Q: The target is a bacterial retroviral-like aspartic protease, with this sequence: MTELEPATFPFVNANPHLPGSSLVPLLPFFLSYQSQQLATAGMLDTGASINVLPYSLGLELGLSWEDQHHTITLAGNLAQIPARGVVLSATVASFPPVRLAFAWAQTDHVRVLLGQVNFFQEFNVCFFRSQSMFEVMPATR

The starting design is this minibinder: QEELSIEEVEERFALLLKKAKKLKHNAIYDFLIKHMKLEGMTQEGDKIYMPPEAYKKVQRAVNIMWPILFFSQ

Predicted structure:
């Protein structure tokens, strides 16, 4: 049986006018819901309590707002934004798909955010910021 | 976001694939290959072709991956 190797990704400059000053860990991955699958990128944020999904991206995946009944209160300046819980299949690199729970926010003024519940429960992440890279690997159970 | 022609998106996707292969970014290369299969894209030599209905999704993937491969350290 082949042992899994970590997937490696570079940090991304969020402000191209200031090289090196705004590097962030942006993870490309796939989201799936029913028959829909799409590529996206999520910000890895250890300070985020939950994963967050922008409104229009959920619509593109085929989510219906009226069909989601679990209300979630977002943190900080987003507390007034309605959000509802959804579970999506996520595929990172060549790893097996995992189920991730997202707060589907009724706004597009957010990124896809990957946080403690439950991205970091499902994946171990090593940040090598001095080398402008990070590694992702499925967590051991 | 700039509005690119289908041909420009195809060209940028081909450059992403070539860059990922040159840099030996296996996870990024595999991501791009999986995206091609998902969207019905094909490759003939160095040229990439996509169905017109895939435009929005392929452009999104290009917009995601361009900074990762060309603006990273």
């Amino acid at each position: 049986m082949t042992e899994l190797e970590p997937a490696t990704f570079p940090f991304v400059n969020a402000n191209p006018h200031l090289p090196g000053s705004s590097l962030v860990p942006l993870l490309p991955f796939f989201l799936s819901y029913q028959s829909q699958q799409l590529a996206t990128a999520g910000m890895l944020d250890t300070g985020a309590s939950i994963n967050v999904l922008p409104y229009s991206l959920g619509l593109e995946l085929g989510l219906s707002w009226e069909d989601q009944h679990h209300t979630i209160t977002l943190a900080g300046n987003l507390a007034q934004i309605p959000a509802r819980g959804v579970v999506l299949s996520a595929t990172v690199a060549s790893f097996p798909p995992v189920r991730l729970a997202f707060a589907w926010a009724q706004t597009d003024h957010v990124r896809v955010l990957l946080g403690q519940v439950n991205f970091f429960q499902e994946f171990n992440v090593c940040f090598f910021r001095s080398q402008s890279m990070f590694e992702v690997m499925p967590a051991t159970r | 976001q700039e509005e690119l022609s289908i041909e420009e998106v195809e060209e940028r996707f081909a450059l992403l694939l070539k860059k990922a292969k040159k840099l030996k970014h296996n996870a990024i290369y595999d991501f791009l290959i999986k995206h091609m299969k998902l969207e019905g894209m094909t490759q003939e030599g160095d040229k990439i072709y996509m169905p017109p209905e895939a435009y929005k999704k392929v452009q999104r993937a290009v917009n995601i991956m361009w900074p990762i491969l060309f603006f990273s350290q």

A: All structures and effects on binding discussed here are computed predictions, not measurements.

Q: Should I expect proline in place of the binder's Ala27, lysine in place of Pro51 and valine in place of Pro67 to boost binding?

A: No, expect a steep decline. In the starting design, which remains the template, Ala27 in helix 2 rests against the target's Ala7 and Phe9. Pro51, in a loop, has no lasting contact, and Pro67 in helix 3 grazes target Val12. The variant has no reliable bound position; proline may disrupt helix 2, but its effect isn't isolated.

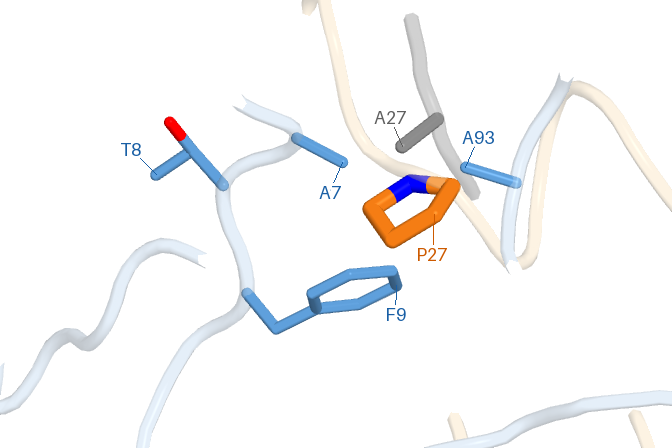
Proline in place of Ala27, overlaid on the template's pose near target Ala7 and Phe9, with the old side chain gray, the new one orange and target residues blue. Here and below, any dashes link polar atoms that lie close in one sampled model; the text counts only contacts that most of the models share.

Q: Does the design with isoleucine in place of Phe31 and methionine in place of both Leu38 and Ile68 hold the target more tightly?

A: Seemingly not; its predicted grip stays similar, so the template stands. In helix 2, Phe31 covers the target's Pro28, Phe29, Phe30 and Ala39, while isoleucine meets Phe9, Pro28 and Phe30. The methionines keep their predecessors' target partners: Phe30 and Gln37 for position 38, and Pro10, Val12 and Pro28 for position 68. These hydrophobic swaps appear tolerated together.

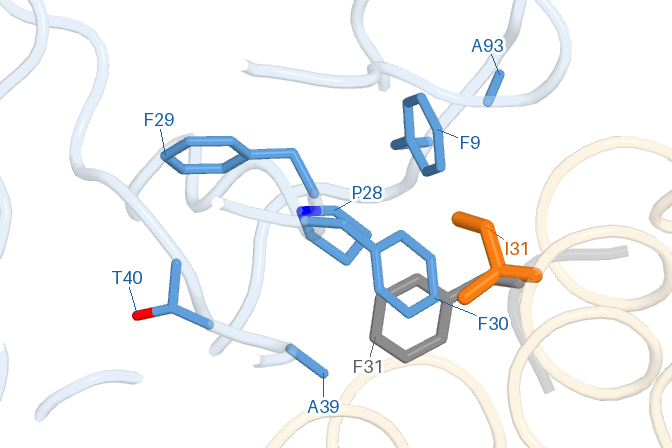
Isoleucine in place of Phe31, with target Phe9, Pro28 and Phe30.

Q: Do leucine in place of Ala27, threonine in place of Leu38 and glutamate in place of Lys57 push the binder's affinity up or down?

A: Far down, by prediction, and the binder cannot be placed with confidence. Leucine may crowd alanine's spot by target Ala7 and Phe9, and threonine offers target Phe30 less hydrophobic surface. Glutamate in helix 3 could also repel target Glu60, which Lys57 brushes.

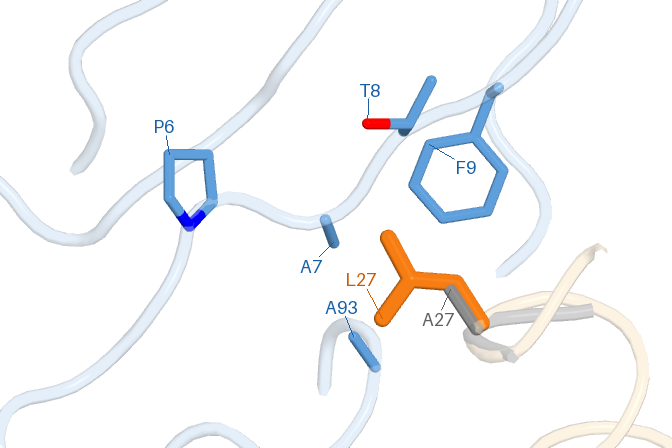
Leucine in place of Ala27, overlaid on the template's pose near target Ala7 and Phe9.

Q: Should I expect arginine in place of Met65 to strengthen binding?

A: No, expect a large drop. Met65 in helix 3 lies against the target's Pro28, and with arginine no dependable complex emerges. This lone mutation suggests that the site cannot accommodate a long, charged side chain.

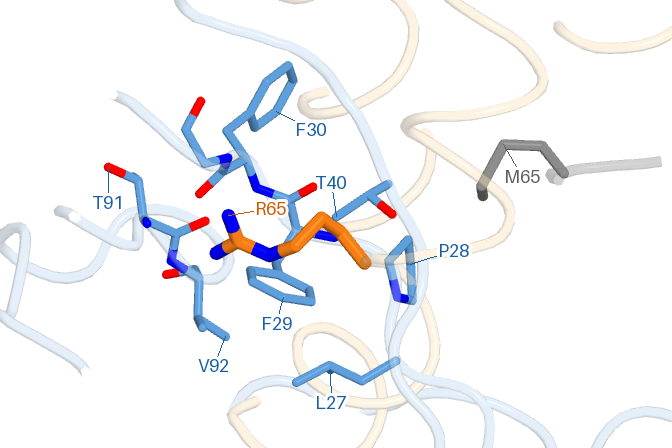
Arginine in place of Met65, overlaid on the template's pose near target Pro28 and Phe29.

Q: Is the hold tighter with tyrosine in place of Phe31, alanine in place of Lys34 and glutamine in place of Leu38?

A: Seemingly not; the modelled grip loosens. All three original residues line helix 2 and touch the target's Phe30. The new contacts are uncertain, but shortening one side chain and making two more polar plausibly weakens the packing around that ring.

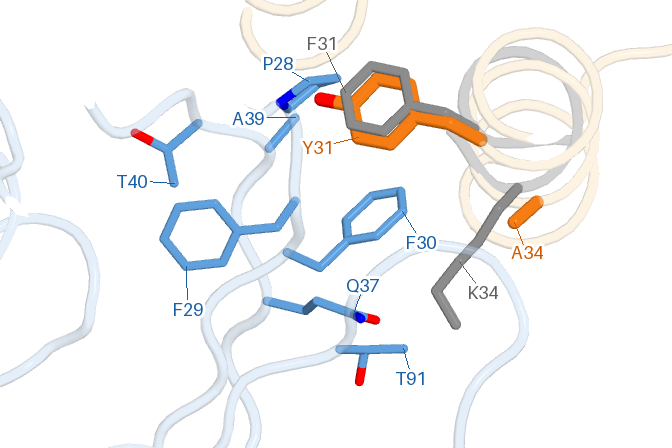
Tyrosine in place of Phe31 and alanine in place of Lys34, with target Pro28, Phe30 and Ala39.

Q: I'd welcome your opinion on whether methionine in place of Arg60 moves affinity up or down.

A: Neither direction, the prediction suggests, so the template keeps arginine. This helix 3 position gives up a salt bridge with the target's Glu60 and leans on target Leu57 instead. The binder's Lys56 takes over the pairing with Glu60, which may compensate.

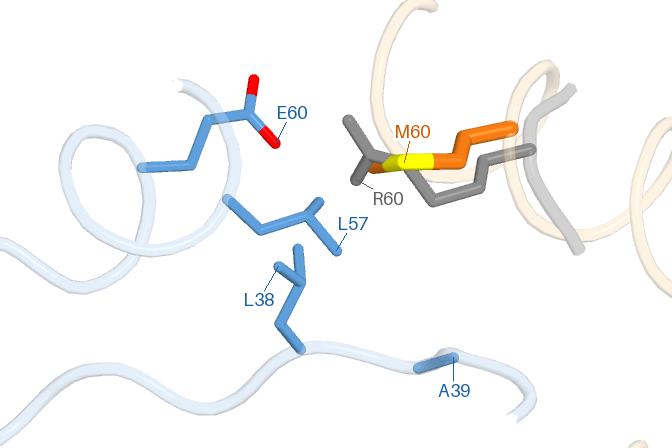
Methionine in place of Arg60, with target Leu57 and Glu60.

Q: Should phenylalanine in place of Lys34, leucine in place of Met65 and tyrosine in place of Ile68 boost binding?

A: No, expect a decline. In the template, Lys34 touches target Phe30, while Met65 and Ile68 share target Pro28. Bulkier or differently branched side chains may fit poorly there, although the variant's placement is too uncertain to tell.

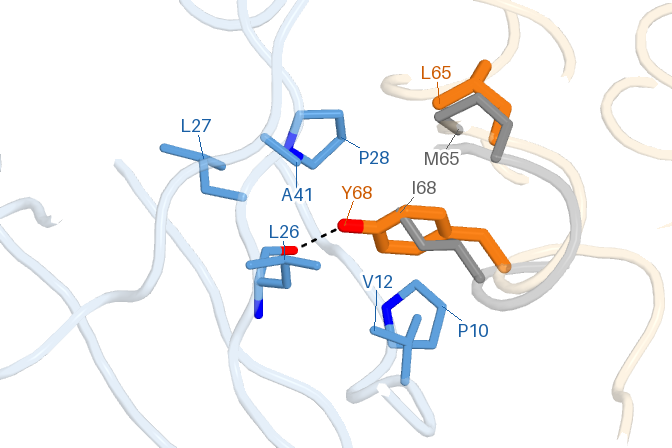
Tyrosine in place of Ile68 and leucine in place of Met65, with target Pro10, Val12 and Pro28.

Q: Does the design with only tyrosine in place of Phe31 hold on more tightly?

A: Seemingly not; its computed grip loosens. Tyrosine keeps phenylalanine's partners and adds a hydrogen bond to the backbone of target Thr40, while binder His35 reaches target Ala39. However, Ala27 parts from target Ala7, and Ile68 from target Pro28. Making room for the hydroxyl may cost more in packing than the bond repays.

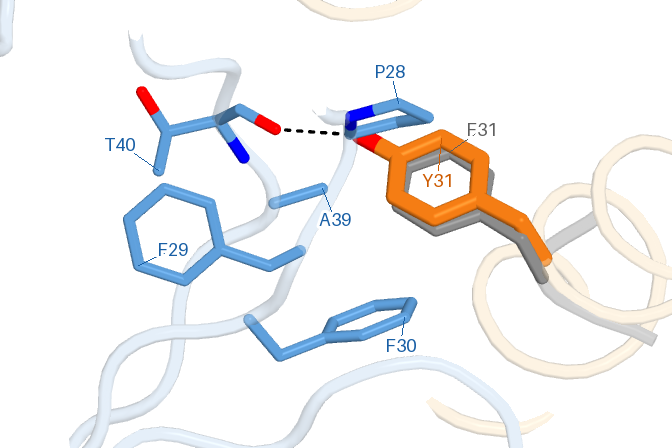
Tyrosine in place of Phe31, with target Phe30, Ala39 and Thr40.

Q: Which way does affinity go with tyrosine in place of Phe31, arginine in place of His35 and glutamine in place of Met65?

A: Sharply down, in the prediction, with no trustworthy bound arrangement. Phe31 and its helix 2 neighbour His35 normally meet target Phe30, and Met65 meets target Pro28. Tyrosine is unfavorable alone, and further polarity on this hydrophobic patch probably adds to the cost.

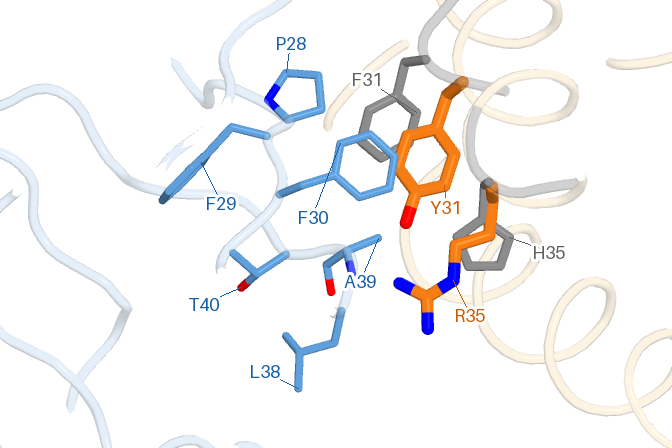
Tyrosine in place of Phe31 and arginine in place of His35, overlaid on the template's pose near target Phe30 and Ala39.

Q: Should I expect a boost from phenylalanine in place of Ala27, tyrosine in place of Phe31 and arginine in place of Gln73?

A: No, weaker binding is expected, and the new contacts are unresolved. Gln73, at the binder's tail, only skims the target's Leu23 and Ser132. Phenylalanine may be too large beside target Ala7 and Phe9, but the tyrosine could account for the decline by itself.

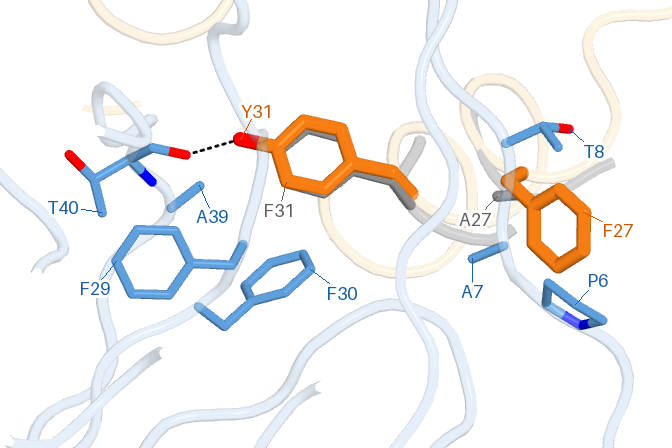
Tyrosine in place of Phe31 and phenylalanine in place of Ala27, with target Ala7, Phe30 and Thr40.

Q: Does the binder hold tighter with leucine in place of His25, valine in place of Ile64 and glutamate in place of Pro67?

A: Seemingly yes; predicted binding improves, and this design becomes the template. Where Pro67 only grazes target Val12, Glu67 lies against Val12 and Leu26 and forms a salt bridge with target Arg111. Removing proline may also steady helix 3. Leu25, in a loop, reaches target Pro10, whereas histidine has no stable partner. Val64 in helix 3 retains target Thr40 and Ala41, and Arg60 gains target Ala39. The salt bridge is an appealing explanation, but no single mutation can take the credit.

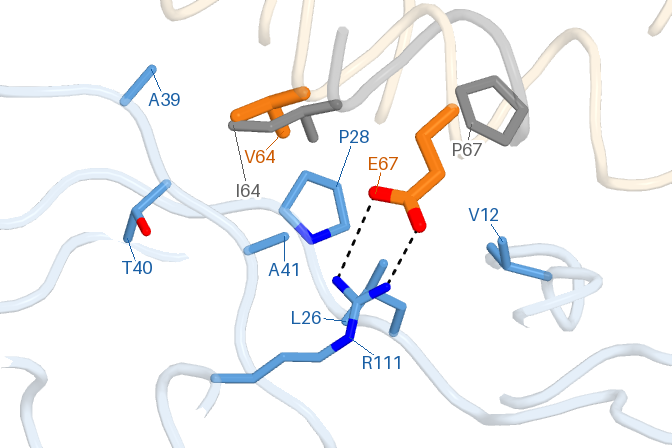
Valine in place of Ile64 and glutamate in place of Pro67, with target Val12, Leu26, Thr40 and Arg111.

Q: Does asparagine in place of Ala27 push affinity up or down?

A: Down, as modelled. Asparagine still touches the target's Ala7 and Phe9, but Arg60 loses target Ala39, and Ile68 and Ser72 lose target Pro10. A larger, polar residue here may nudge the binder enough to loosen distant contacts.

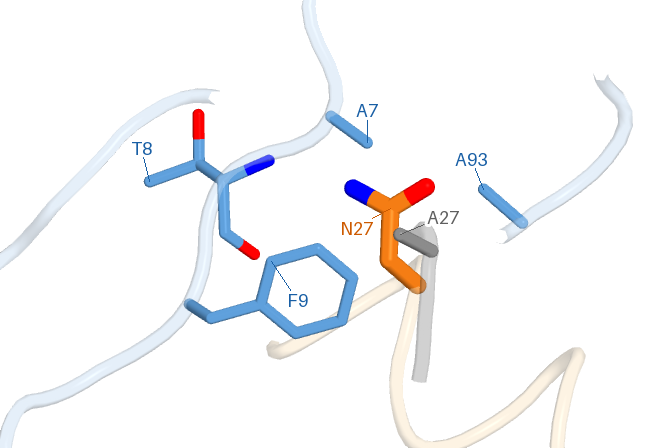
Asparagine in place of Ala27, with target Ala7, Thr8 and Phe9.

Q: Should methionine in place of His35 and tyrosine in place of both Arg60 and Glu67 improve binding?

A: No, expect a decline. Met35 adds target Ala39, Tyr60 meets target Leu57 and hydrogen-bonds to Thr40, and Tyr67 bonds to the backbone of target Asn13. Yet both original salt bridges go, and only target Glu60 finds another partner, the binder's Lys56. Val64 also slips off target Thr40, and Ile68 off target Pro10. Losing this packing and the pairing with target Arg111 may outweigh the gains.

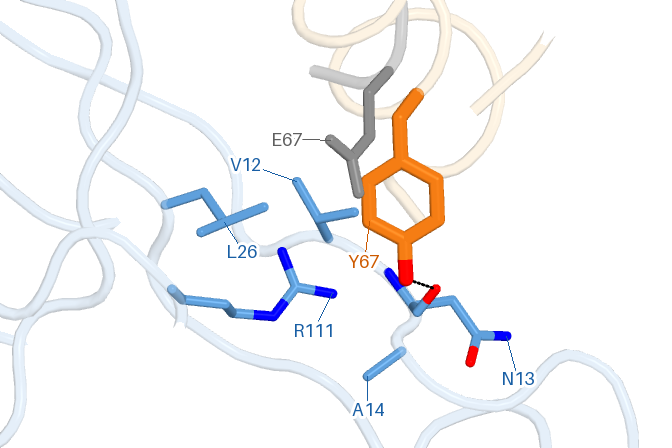
Tyrosine in place of Glu67, with target Val12, Asn13 and Arg111.

Q: Does the design with tyrosine in place of Lys57 grip more firmly?

A: Seemingly not; its predicted hold weakens. From helix 3, both side chains hydrogen-bond to the target's Gln36 and touch the target's Leu38, so the contacts don't explain the difference.

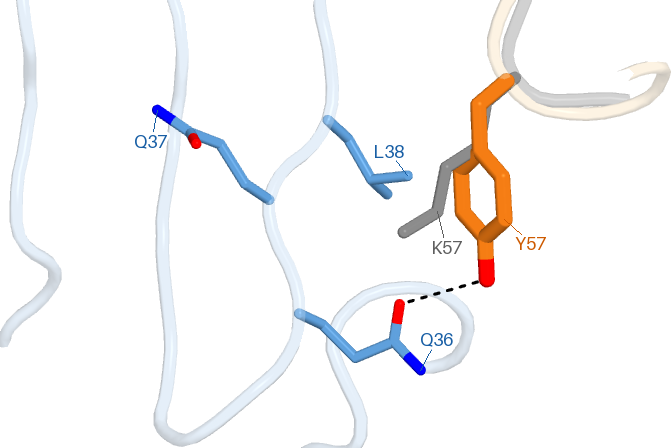
Tyrosine in place of Lys57, with target Gln36, Gln37 and Leu38.

Q: What is your view on glutamate in place of Ile28, tyrosine in place of Lys34 and aspartate in place of Glu67: affinity up or down?

A: A long way down, by prediction, with no convincing bound position. Ile28 in helix 2 sits on target Phe9, probably a poor setting for a charge. Aspartate may fall short of target Arg111, and tyrosine may crowd target Phe30, but their effects can't be separated.

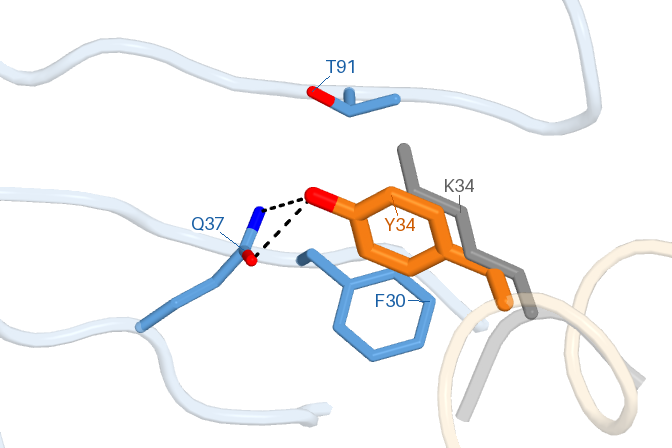
Tyrosine in place of Lys34, with target Phe30, Gln37 and Thr91.

Q: Should I expect valine in place of His35 to boost binding?

A: Yes, a boost is predicted, and valine joins the template. Both residues contact the target's Phe30 from helix 2, and Leu25 actually loses target Pro10, so added contacts aren't the explanation. A compact, nonpolar side chain may simply suit the ring better than histidine does.

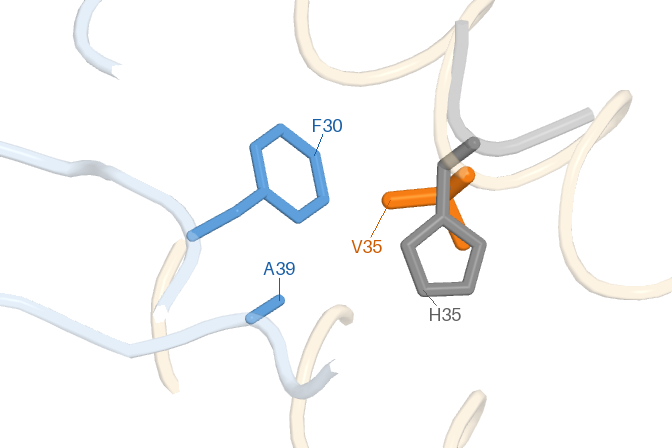
Valine in place of His35, with target Phe30 and Ala39.

Q: Is the grip tighter with asparagine in place of Ala27, leucine in place of Ile28 and proline in place of Ser72?

A: Seemingly not; the modelled grip loosens greatly. Asn27 adds a hydrogen bond to the backbone of target Thr8, and Leu28 reaches target Pro28. But Pro72, in the tail, gives up serine's contact with target Pro10 and merely brushes Asn13. Ile68 also leaves target Pro10, and Met65 leaves target Pro28. Asparagine is unfavorable alone in the previous template, and the other mutations may compound that.

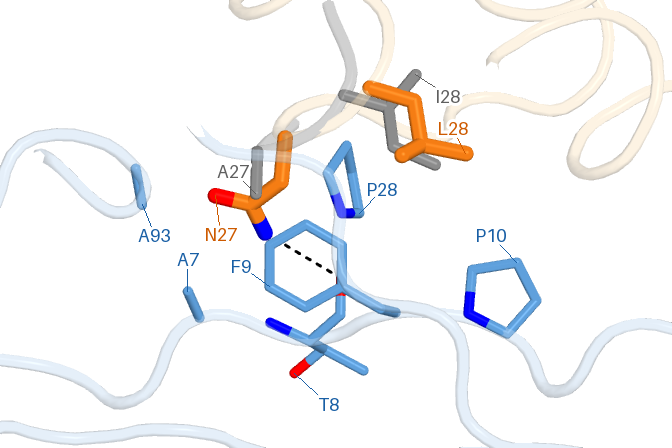
Asparagine in place of Ala27 and leucine in place of Ile28, with target Thr8, Phe9 and Pro10.

Q: Does leucine in place of Ile28, by itself, push affinity up or down?

A: Neither direction, it seems from the prediction, so isoleucine stays. Leucine keeps the target's Phe9 and Pro10 and adds Pro28 without evident benefit. That points to asparagine, proline or the combination as the trouble in the preceding design.

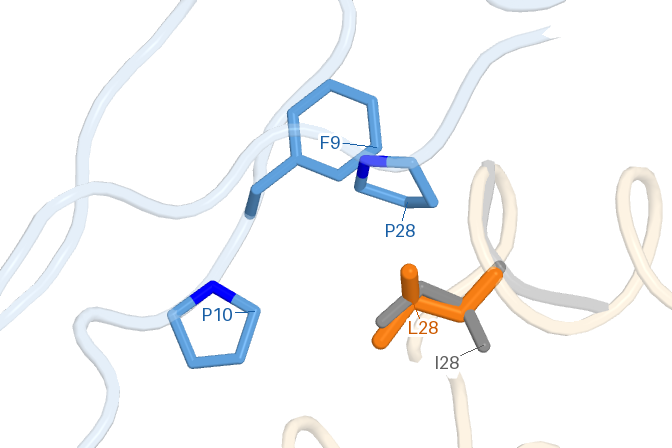
Leucine in place of Ile28, with target Phe9, Pro10 and Pro28.

Q: Which design comes out best overall?

A: The template carrying Leu25, Val35, Val64 and Glu67, which is predicted to bind far better than the starting design and has a confidently modelled interface. Its sequence is: QEELSIEEVEERFALLLKKAKKLKLNAIYDFLIKVMKLEGMTQEGDKIYMPPEAYKKVQRAVNVMWEILFFSQ

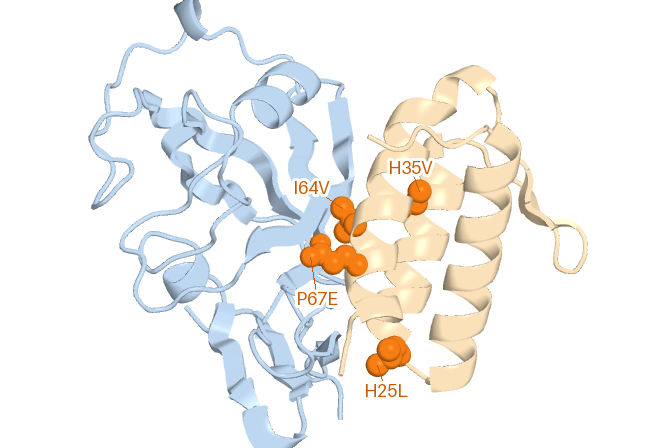
The whole final complex, with the target pale blue, the binder pale orange and side chains that differ from the start as orange spheres.

Q: What does this target want from a binder?

A: The predictions favor a closely fitted, mostly hydrophobic face on two helices. In helix 2, that means small Ala27 against target Ala7 and Phe9, isoleucine or leucine at 28, and Phe31, Lys34, Val35 and Leu38 around target Phe30. In helix 3, nonpolar Val64 covers target Thr40 and Ala41, while Met65 and Ile68 cover target Pro28.

Around that core, they favor Glu67 pairing with target Arg111 and lysine over tyrosine at 57. Arg60 pairs with target Glu60, though methionine does about as well in the starting design. Near the tail, Phe71 makes a backbone hydrogen bond with target Asn13, and Ser72 rests on target Pro10.

They disfavor asparagine at 27, tyrosine at 31 and arginine at 65. Proline or bulky residues at 27 and a charge at 28 also look risky, though they appear only in combinations. Above all, the predictions argue against trading hydrophobic packing for an extra hydrogen bond.